# Changes to a minibinder against a MoxR family ATPase

Target, a MoxR family ATPase from Chloroflexota: MGYPSPEEERRLLTHLRRVHPIETLRPVTDTDTLAAMQPQVWDVHVDETLQDYIVALAGATREHPDLALGASPRASLALFRASQALAALRGRGHVLPEDVQTLAPDVLTHRLLLKPEAALRGRTPQGVMRDILSETPLPIT

Starting binder: HSELIRIIAIAAYVAAIAAEFGSPRQIRRLVRLLTREMNRRARREGLGRYRLDLEAEFDEDDDGRSITITVTVR

The two are predicted to dock like this:
């Protein structure tokens, strides 16, 4: 028992495949490892105020005057779960607002649809997301 | 080594979640962040002799876009 050999270390490769529009995780040698990790990620605490913050961010995308379509509830759940995982990666058992803020552009922005008139004015989904993050109050409690 | 595997699995999980919603450019940016966070975490756990690299590959085929996330341990 001791440190893994270089060959054992290289065998930790993880392959995840996702097909559009149906997401299917293909089993690979490391897929059982990912399945074992899901319960540990889901145990990361998300305070009710942070849950409200995630909902508020998604809600702001749905109500933003420059957007025709905002973030789906599936995107909100994805942000919730990704925030738990990032907190765990950073060595914490709870989510902080900065975890959510770091991930929101990467999880929410791609599915935002601008209104045609906003696009003609030079608006971008990235700019709208940036504005929403700056304008949505951080949870204090 | 279970802690190293845990670090890798968490980062891959974040990347997989984000890939459902993000553009290729945004996912590549996130991959660089996750690579940094994985290695920072590994150093804190006494595993700093390992170098972890996370890569994302995008492929479009008859079934639509697929994303393969690979983590390499050196």

The binder's first helix lays Ile10, Tyr13, Val14, Ile17 and Phe21 across a largely nonpolar helical surface that includes target Met37, Val41, Ala78, Ala85 and Leu89. Its second helix adds salt bridges, from Arg29 to target Asp106 and from Glu37 to target Arg90.

Every structure and effect reported here is computed, not measured. Each variant is made from and compared with the working design, the best so far. Residues belong to the binder unless marked as the target's.

## 1. Arg41Tyr and Ile67Glu

Arg41 in helix 2 rests against target Gly91, while loop residue Ile67 grazes target Leu16, Arg17 and Arg18. This variant is predicted to be a weaker binder than the working design and is dropped. It has no reliable placement on the target, so contacts cannot explain the loss.

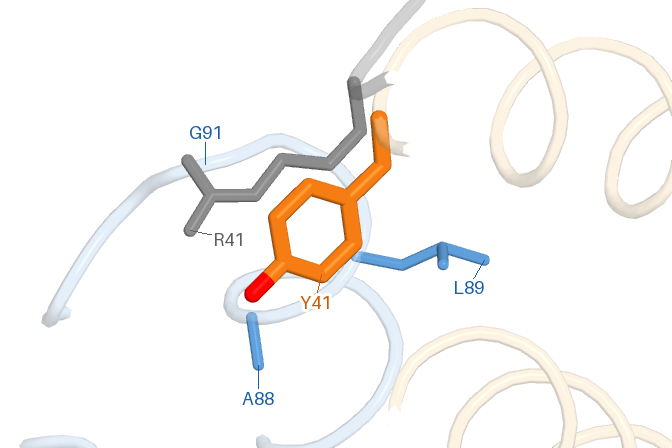
Arg41Tyr near target Ala88, Leu89 and Gly91, with the old side chain gray, the new one orange and target residues blue. Each close-up shows one of several predicted models, with close polar atoms joined by dashes; a bond that most other predictions lack is treated as absent in the text.

## 2. Glu37Met and Ser66Ile

Glu37 lies against target Leu89 and pairs with target Arg90; loop residue Ser66 touches target Arg17. The changes yield a binder expected to grip less firmly, and neither is kept. The bound arrangement is uncertain, but methionine cannot form a salt bridge, which may contribute.

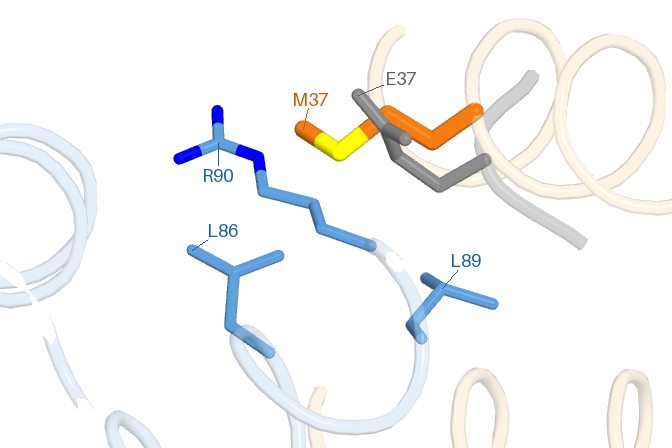
Glu37Met beside target Leu86, Leu89 and Arg90.

## 3. Ala19Asp and Ser23Leu

Ala19 in helix 1 has no consistent target contact, and Ser23 in the following loop meets target His110. Together the changes make predicted binding worse, so the working design stands. No dependable complex emerges to show which is responsible.

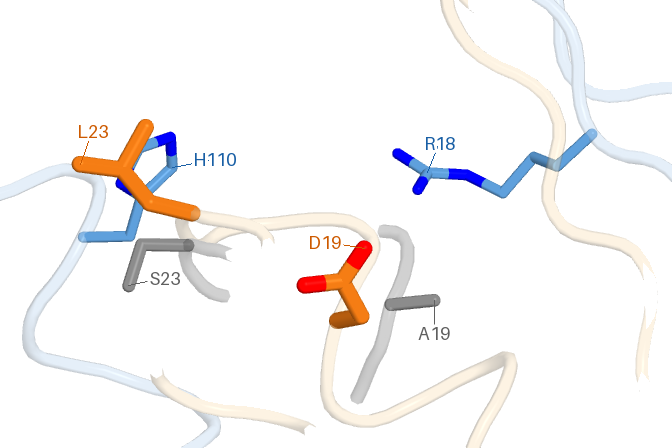
Ala19Asp and Ser23Leu, overlaid on the earlier design's pose, with target Arg18 and His110.

## 4. Glu37Tyr and Arg74Gly

Glu37, the partner of target Arg90, becomes aromatic, while Arg74 in strand 2, clear of the interface, loses its side chain. The variant is modelled as a weaker binder and is set aside. Its placement is unresolved; losing the acid could matter, as could glycine loosening the strand.

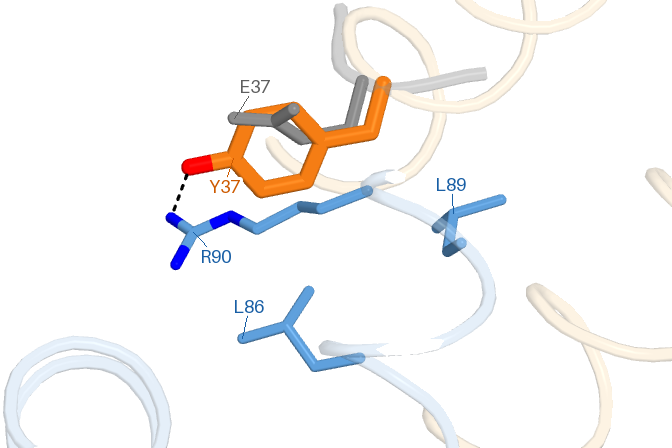
Glu37Tyr with target Leu86, Leu89 and Arg90.

## 5. Ala19Asp and Arg49Ile

Neither Ala19 nor loop residue Arg49 holds a steady target contact. The pair yields a looser predicted grip and is discarded. Again there is no trustworthy complex. Both variants carrying Asp19 lose ground, perhaps because aspartate supports a helix poorly, though neither isolates it.

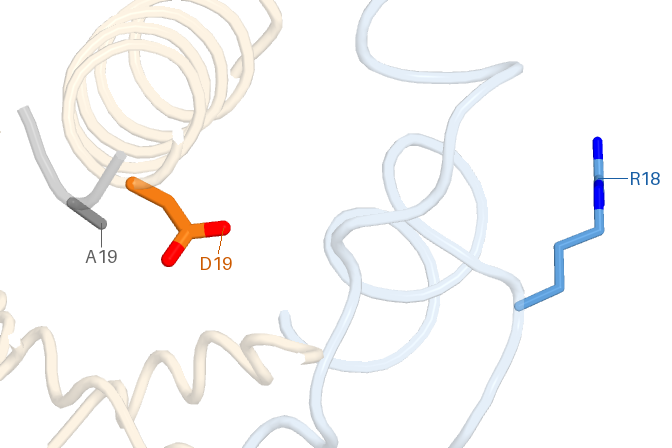
Ala19Asp near target Arg18.

## 6. Met38Leu and Ser66Tyr

Met38 in helix 2 brushes target Leu89, and Ser66 sits against target Arg17. The changes leave computed binding about the same and are not adopted. Leu38 keeps the light contact, while Tyr66 finds no steady partner. The binder shifts, bringing Tyr13 onto target Leu34 but losing contacts from Ile5, Arg6 and Ile8, possibly an even trade.

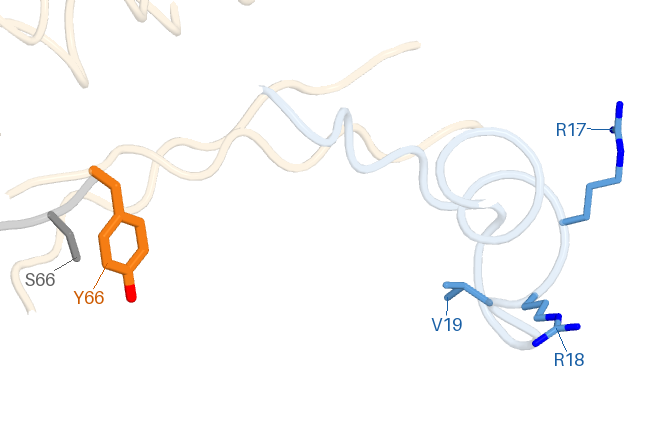
Ser66Tyr with target Arg17, Arg18 and Val19.

## 7. Arg6Glu and Val73Tyr

Arg6 in helix 1 lies on target Met37 and hydrogen-bonds to target Gln40; Val73 in strand 2 touches target Leu12. The variant is essentially no different in predicted binding, so the working design stays. The binder moves, and neither new residue engages the target, suggesting that the old contacts add little.

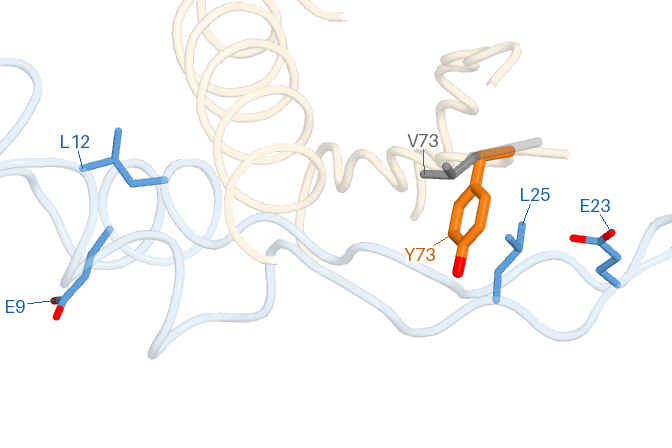
Val73Tyr with target Glu9, Leu12, Glu23 and Leu25.

## 8. Arg6Leu and Gly22Ala

Arg6 contacts target Met37 and Gln40, while Gly22, between the helices, skims target Asp106 and His110. These changes yield a binder expected to grip more firmly, and it becomes the working design.

In a shifted pose, Leu6 nestles against target Ala36, Met37 and Gln40. Tyr13 gains target Met37, and Ile8 leaves target Leu12. Leucine plausibly suits this mostly nonpolar patch better than arginine. Ala22 adds no contact but may stiffen the turn, so either change could help.

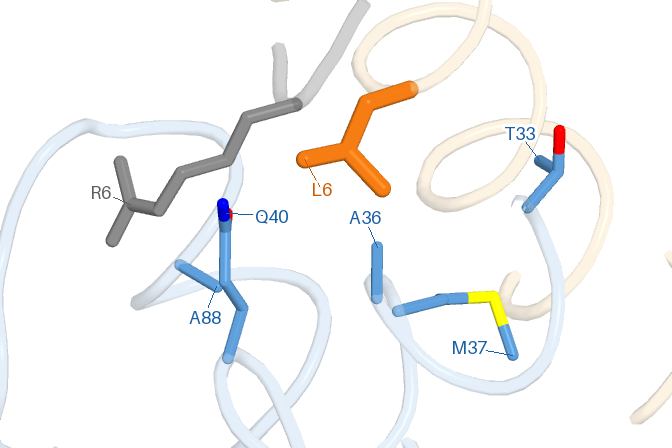
Arg6Leu among target Thr33, Ala36, Met37, Gln40 and Ala88.

## 9. Ile17Glu and Glu37Asp

Ile17 in helix 1 fits against target Ala78, Arg81 and Ala82, and Glu37 pairs with target Arg90. The changes make modelled binding far worse and are dropped. Asp37 retains the salt bridge, but Glu17 keeps only target Ala82, and Arg41 slips off target Leu89 as the binder shifts. Placing an acid on an alanine-rich surface seems the likelier cost.

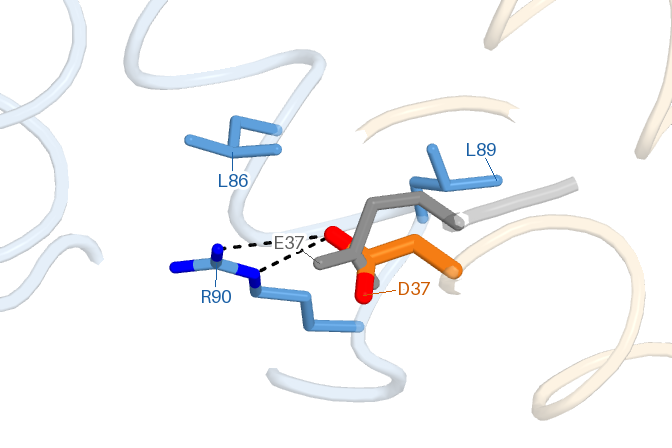
Glu37Asp beside target Leu86, Leu89 and Arg90.

## 10. Glu37Met and Ile69Tyr

Glu37 meets target Leu89 and Arg90, while Ile69 in strand 2 just reaches target Leu16. This variant is predicted to be a far weaker binder and is not kept. The pose shifts, and Tyr69 has no lasting contact. Met37 preserves the packing without the salt bridge, suggesting that charge matters here, although the bulky tyrosine may share the blame.

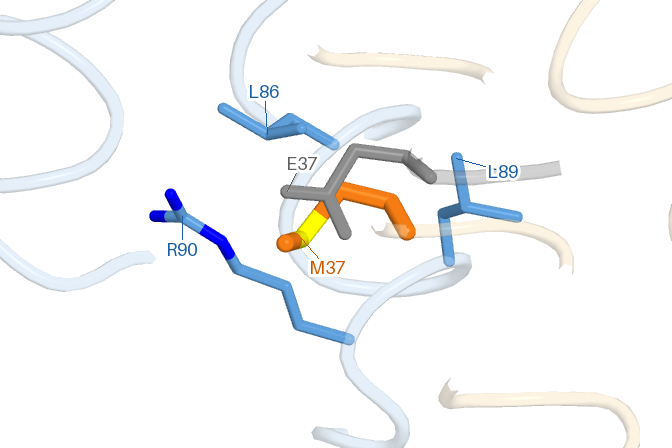
Glu37Met with target Leu86, Leu89 and Arg90.

## 11. Ile10Leu and Ala12Tyr

In helix 1, Ile10 now contacts target Val41, Ala85 and Leu89, and Ala12 grazes target Leu16. The pair yields a firmer computed grip and is carried forward.

Leu10 settles against target Met37, Ala88 and Leu89, while Tyr12 reaches target Leu34. Val14 gains target Leu86, Tyr13 loses target Met37, and Arg41 trades packing against target Leu89 for a hydrogen bond to its backbone. A broader hydrophobic footprint may explain the gain.

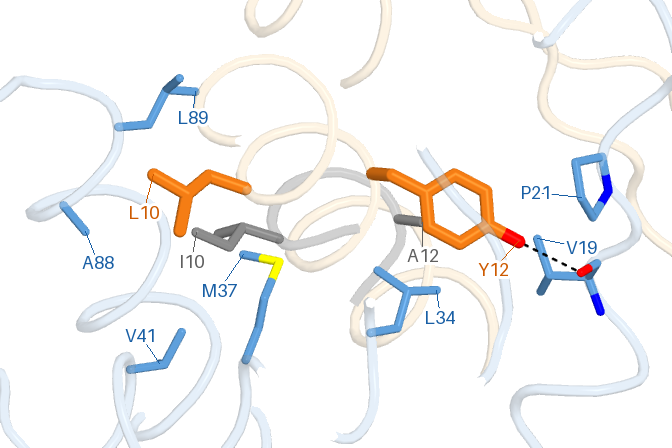
Ile10Leu and Ala12Tyr with target Val19, Pro21, Leu34, Met37, Val41, Ala88 and Leu89.

## 12. Glu20Thr and Ile67His

Glu20, late in helix 1, forms a salt bridge with target Arg74 and a backbone hydrogen bond to target Arg111; Ile67 brushes target Arg18. The changes worsen predicted binding, and the working design stands. Thr20 only skims target Arg111, His67 has no steady partner, and Tyr12 leaves target Leu34 as the binder moves. The cost may lie in that rearrangement as a whole.

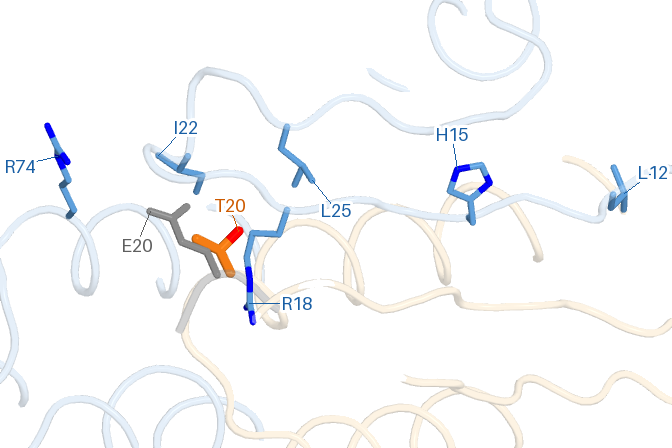
Glu20Thr with target Leu12, His15, Arg18, Ile22, Leu25 and Arg74.

## 13. Ala16Trp and Arg65Asp

Ala16 in helix 1 lightly touches target Leu16, as loop residue Arg65 does target Arg18. The variant roughly matches the working design in expected binding and is not adopted. The pose shifts, and neither replacement holds a contact, so tryptophan's large surface apparently goes unused.

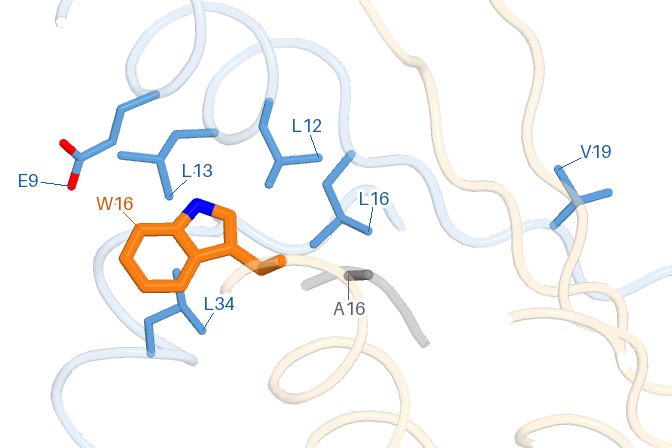
Ala16Trp with target Glu9, Leu12, Leu13, Leu16, Val19 and Leu34.

## 14. Ile8Ala and Tyr13Leu

In helix 1, Ile8 now lacks a steady contact, while Tyr13 lies against target Gln38, Val41 and Ala85. The changes yield a binder predicted to hold more firmly, and both enter the working design.

Leu13 keeps target Val41 and Ala85 and exchanges target Gln38 for target Met37; Ala8 grazes target Leu25. A compact aliphatic side chain may fit this nonpolar patch better than tyrosine, though Ala8 could also contribute.

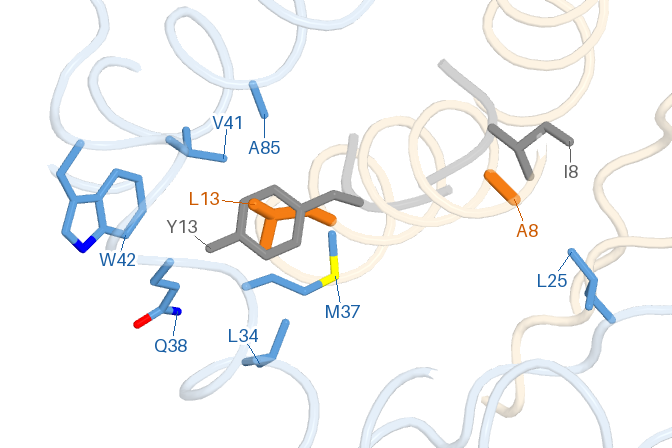
Tyr13Leu and Ile8Ala with target Leu25, Leu34, Met37, Gln38, Val41, Trp42 and Ala85.

## 15. Ile5Lys and Ile17Lys

Ile5, early in helix 1, has no stable partner, and Ile17 covers target Ala78, Arg81 and Ala82. The lysines make little difference to computed binding and are not kept. Lys5 skims target Leu12, Asp30 and Thr33, Lys17 lies along target Trp42, Arg81 and Ala82, and Val14 gains target Leu103. Lysine's long hydrocarbon stem may preserve packing that glutamate cannot.

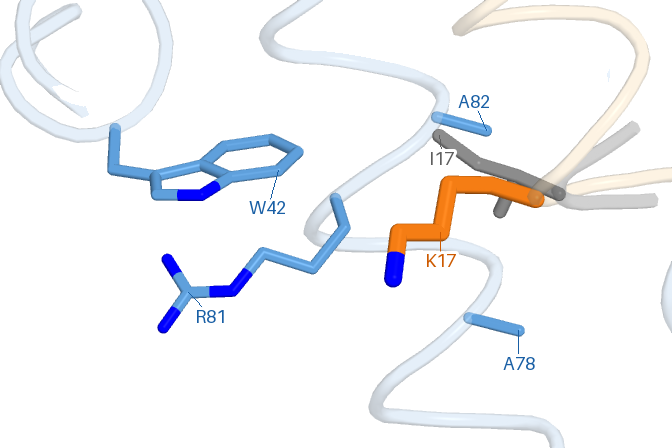
Ile17Lys among target Trp42, Ala78, Arg81 and Ala82.

## 16. Ala22Gly and Val71Ile

Ala22 brushes target Asp106 and His110. Val71 in strand 2 rests on target Leu25, and their backbones share a hydrogen bond. The variant is modelled as a weaker binder and is dropped.

Ile71 merely grazes target Arg26 and Pro27. The binder shifts, and Gln26 loses its hydrogen bond to the backbone of target Pro105, although Leu13 and Ile17 gain target Gln38 and Trp42, respectively. The lost hydrogen bonds or a more flexible turn could be responsible.

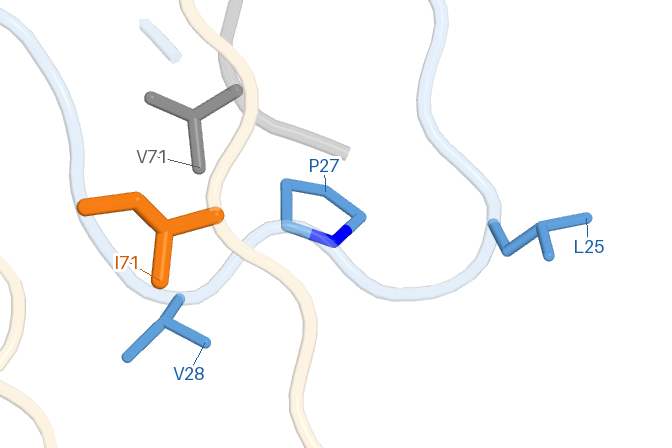
Val71Ile near target Leu25, Pro27 and Val28.

## 17. Leu33Gly and Leu34Met

In helix 2, Leu33 makes slight contact with target Thr102, and Leu34 with target Leu86 and Leu89. The pair yields about the same predicted grip, leaving the working design in place. Met34 sits more closely against target Leu86, perhaps offsetting the loss of contact at Gly33 and between Gln26 and target Asp106.

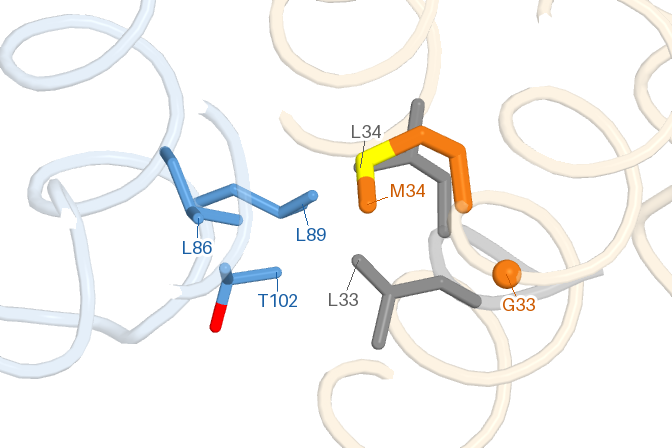
Leu34Met and Leu33Gly with target Leu86, Leu89 and Thr102.

## 18. Ile5Asp, Glu20Pro and Ser66Pro

Ile5 and Ser66 have no steady contacts at this stage, while Glu20 engages target Arg74 and Arg111. The three changes improve predicted binding and are kept.

Asp5 and Pro66 remain unengaged, and Pro20 gives up the salt bridge, only brushing target Arg111. The binder shifts so that Ile17 gains target Trp42. The contacts explain little here. The prolines may favor a useful backbone shape, and an acid may suit the start of helix 1, but no change is tested alone.

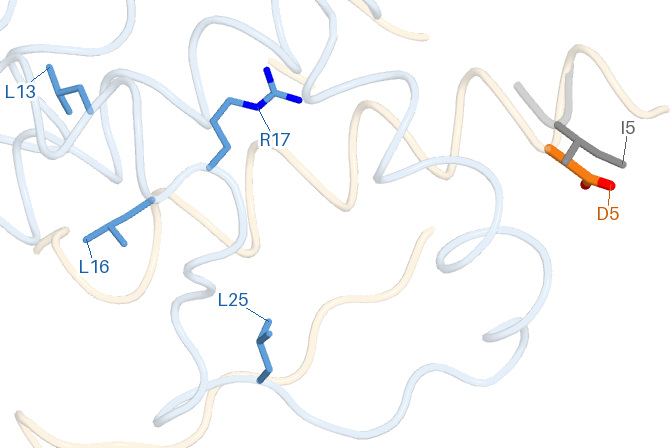
Ile5Asp with target Leu13, Leu16, Arg17 and Leu25.

## The final design and what the target favors

Variant 18 is the best overall, with far better predicted binding than the start and a confidently modelled interface.

Final binder: HSELDLIAALAYLVAAIAAPFASPRQIRRLVRLLTREMNRRARREGLGRYRLDLEAEFDEDDDGRPITITVTVR

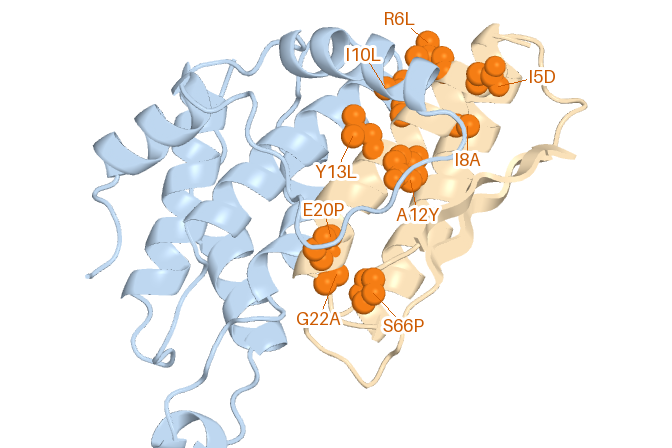
The final complex, with the target pale blue, the binder pale orange and side chains that differ from the start as orange spheres.

The predictions favor a continuous hydrophobic face on helix 1. Leucines at 6, 10 and 13 gather around target Met37, and Val14 and Ile17 cover the surface around target Ala85 and Ala82. Aromatic residues flank them: Tyr12 on target Val28 and Leu34, and Phe21 on target Arg74, Ala75, Ala78 and Val107. Every gain comes from combined changes, so individual contributions remain inferences.

Around that face, the favored design pairs Glu37 with target Arg90, Arg29 with target Asp106, and Asp63 with target Arg111, while Gln26 and Arg41 hydrogen-bond to the target's backbone. The salt bridge at position 20 appears dispensable, and bulky aromatics at 16, 66 and 73 bring no evident benefit. The predictions argue against removing the acid at 37 or adding one at 17 and, more tentatively, against aspartate at 19 or glycine at 22.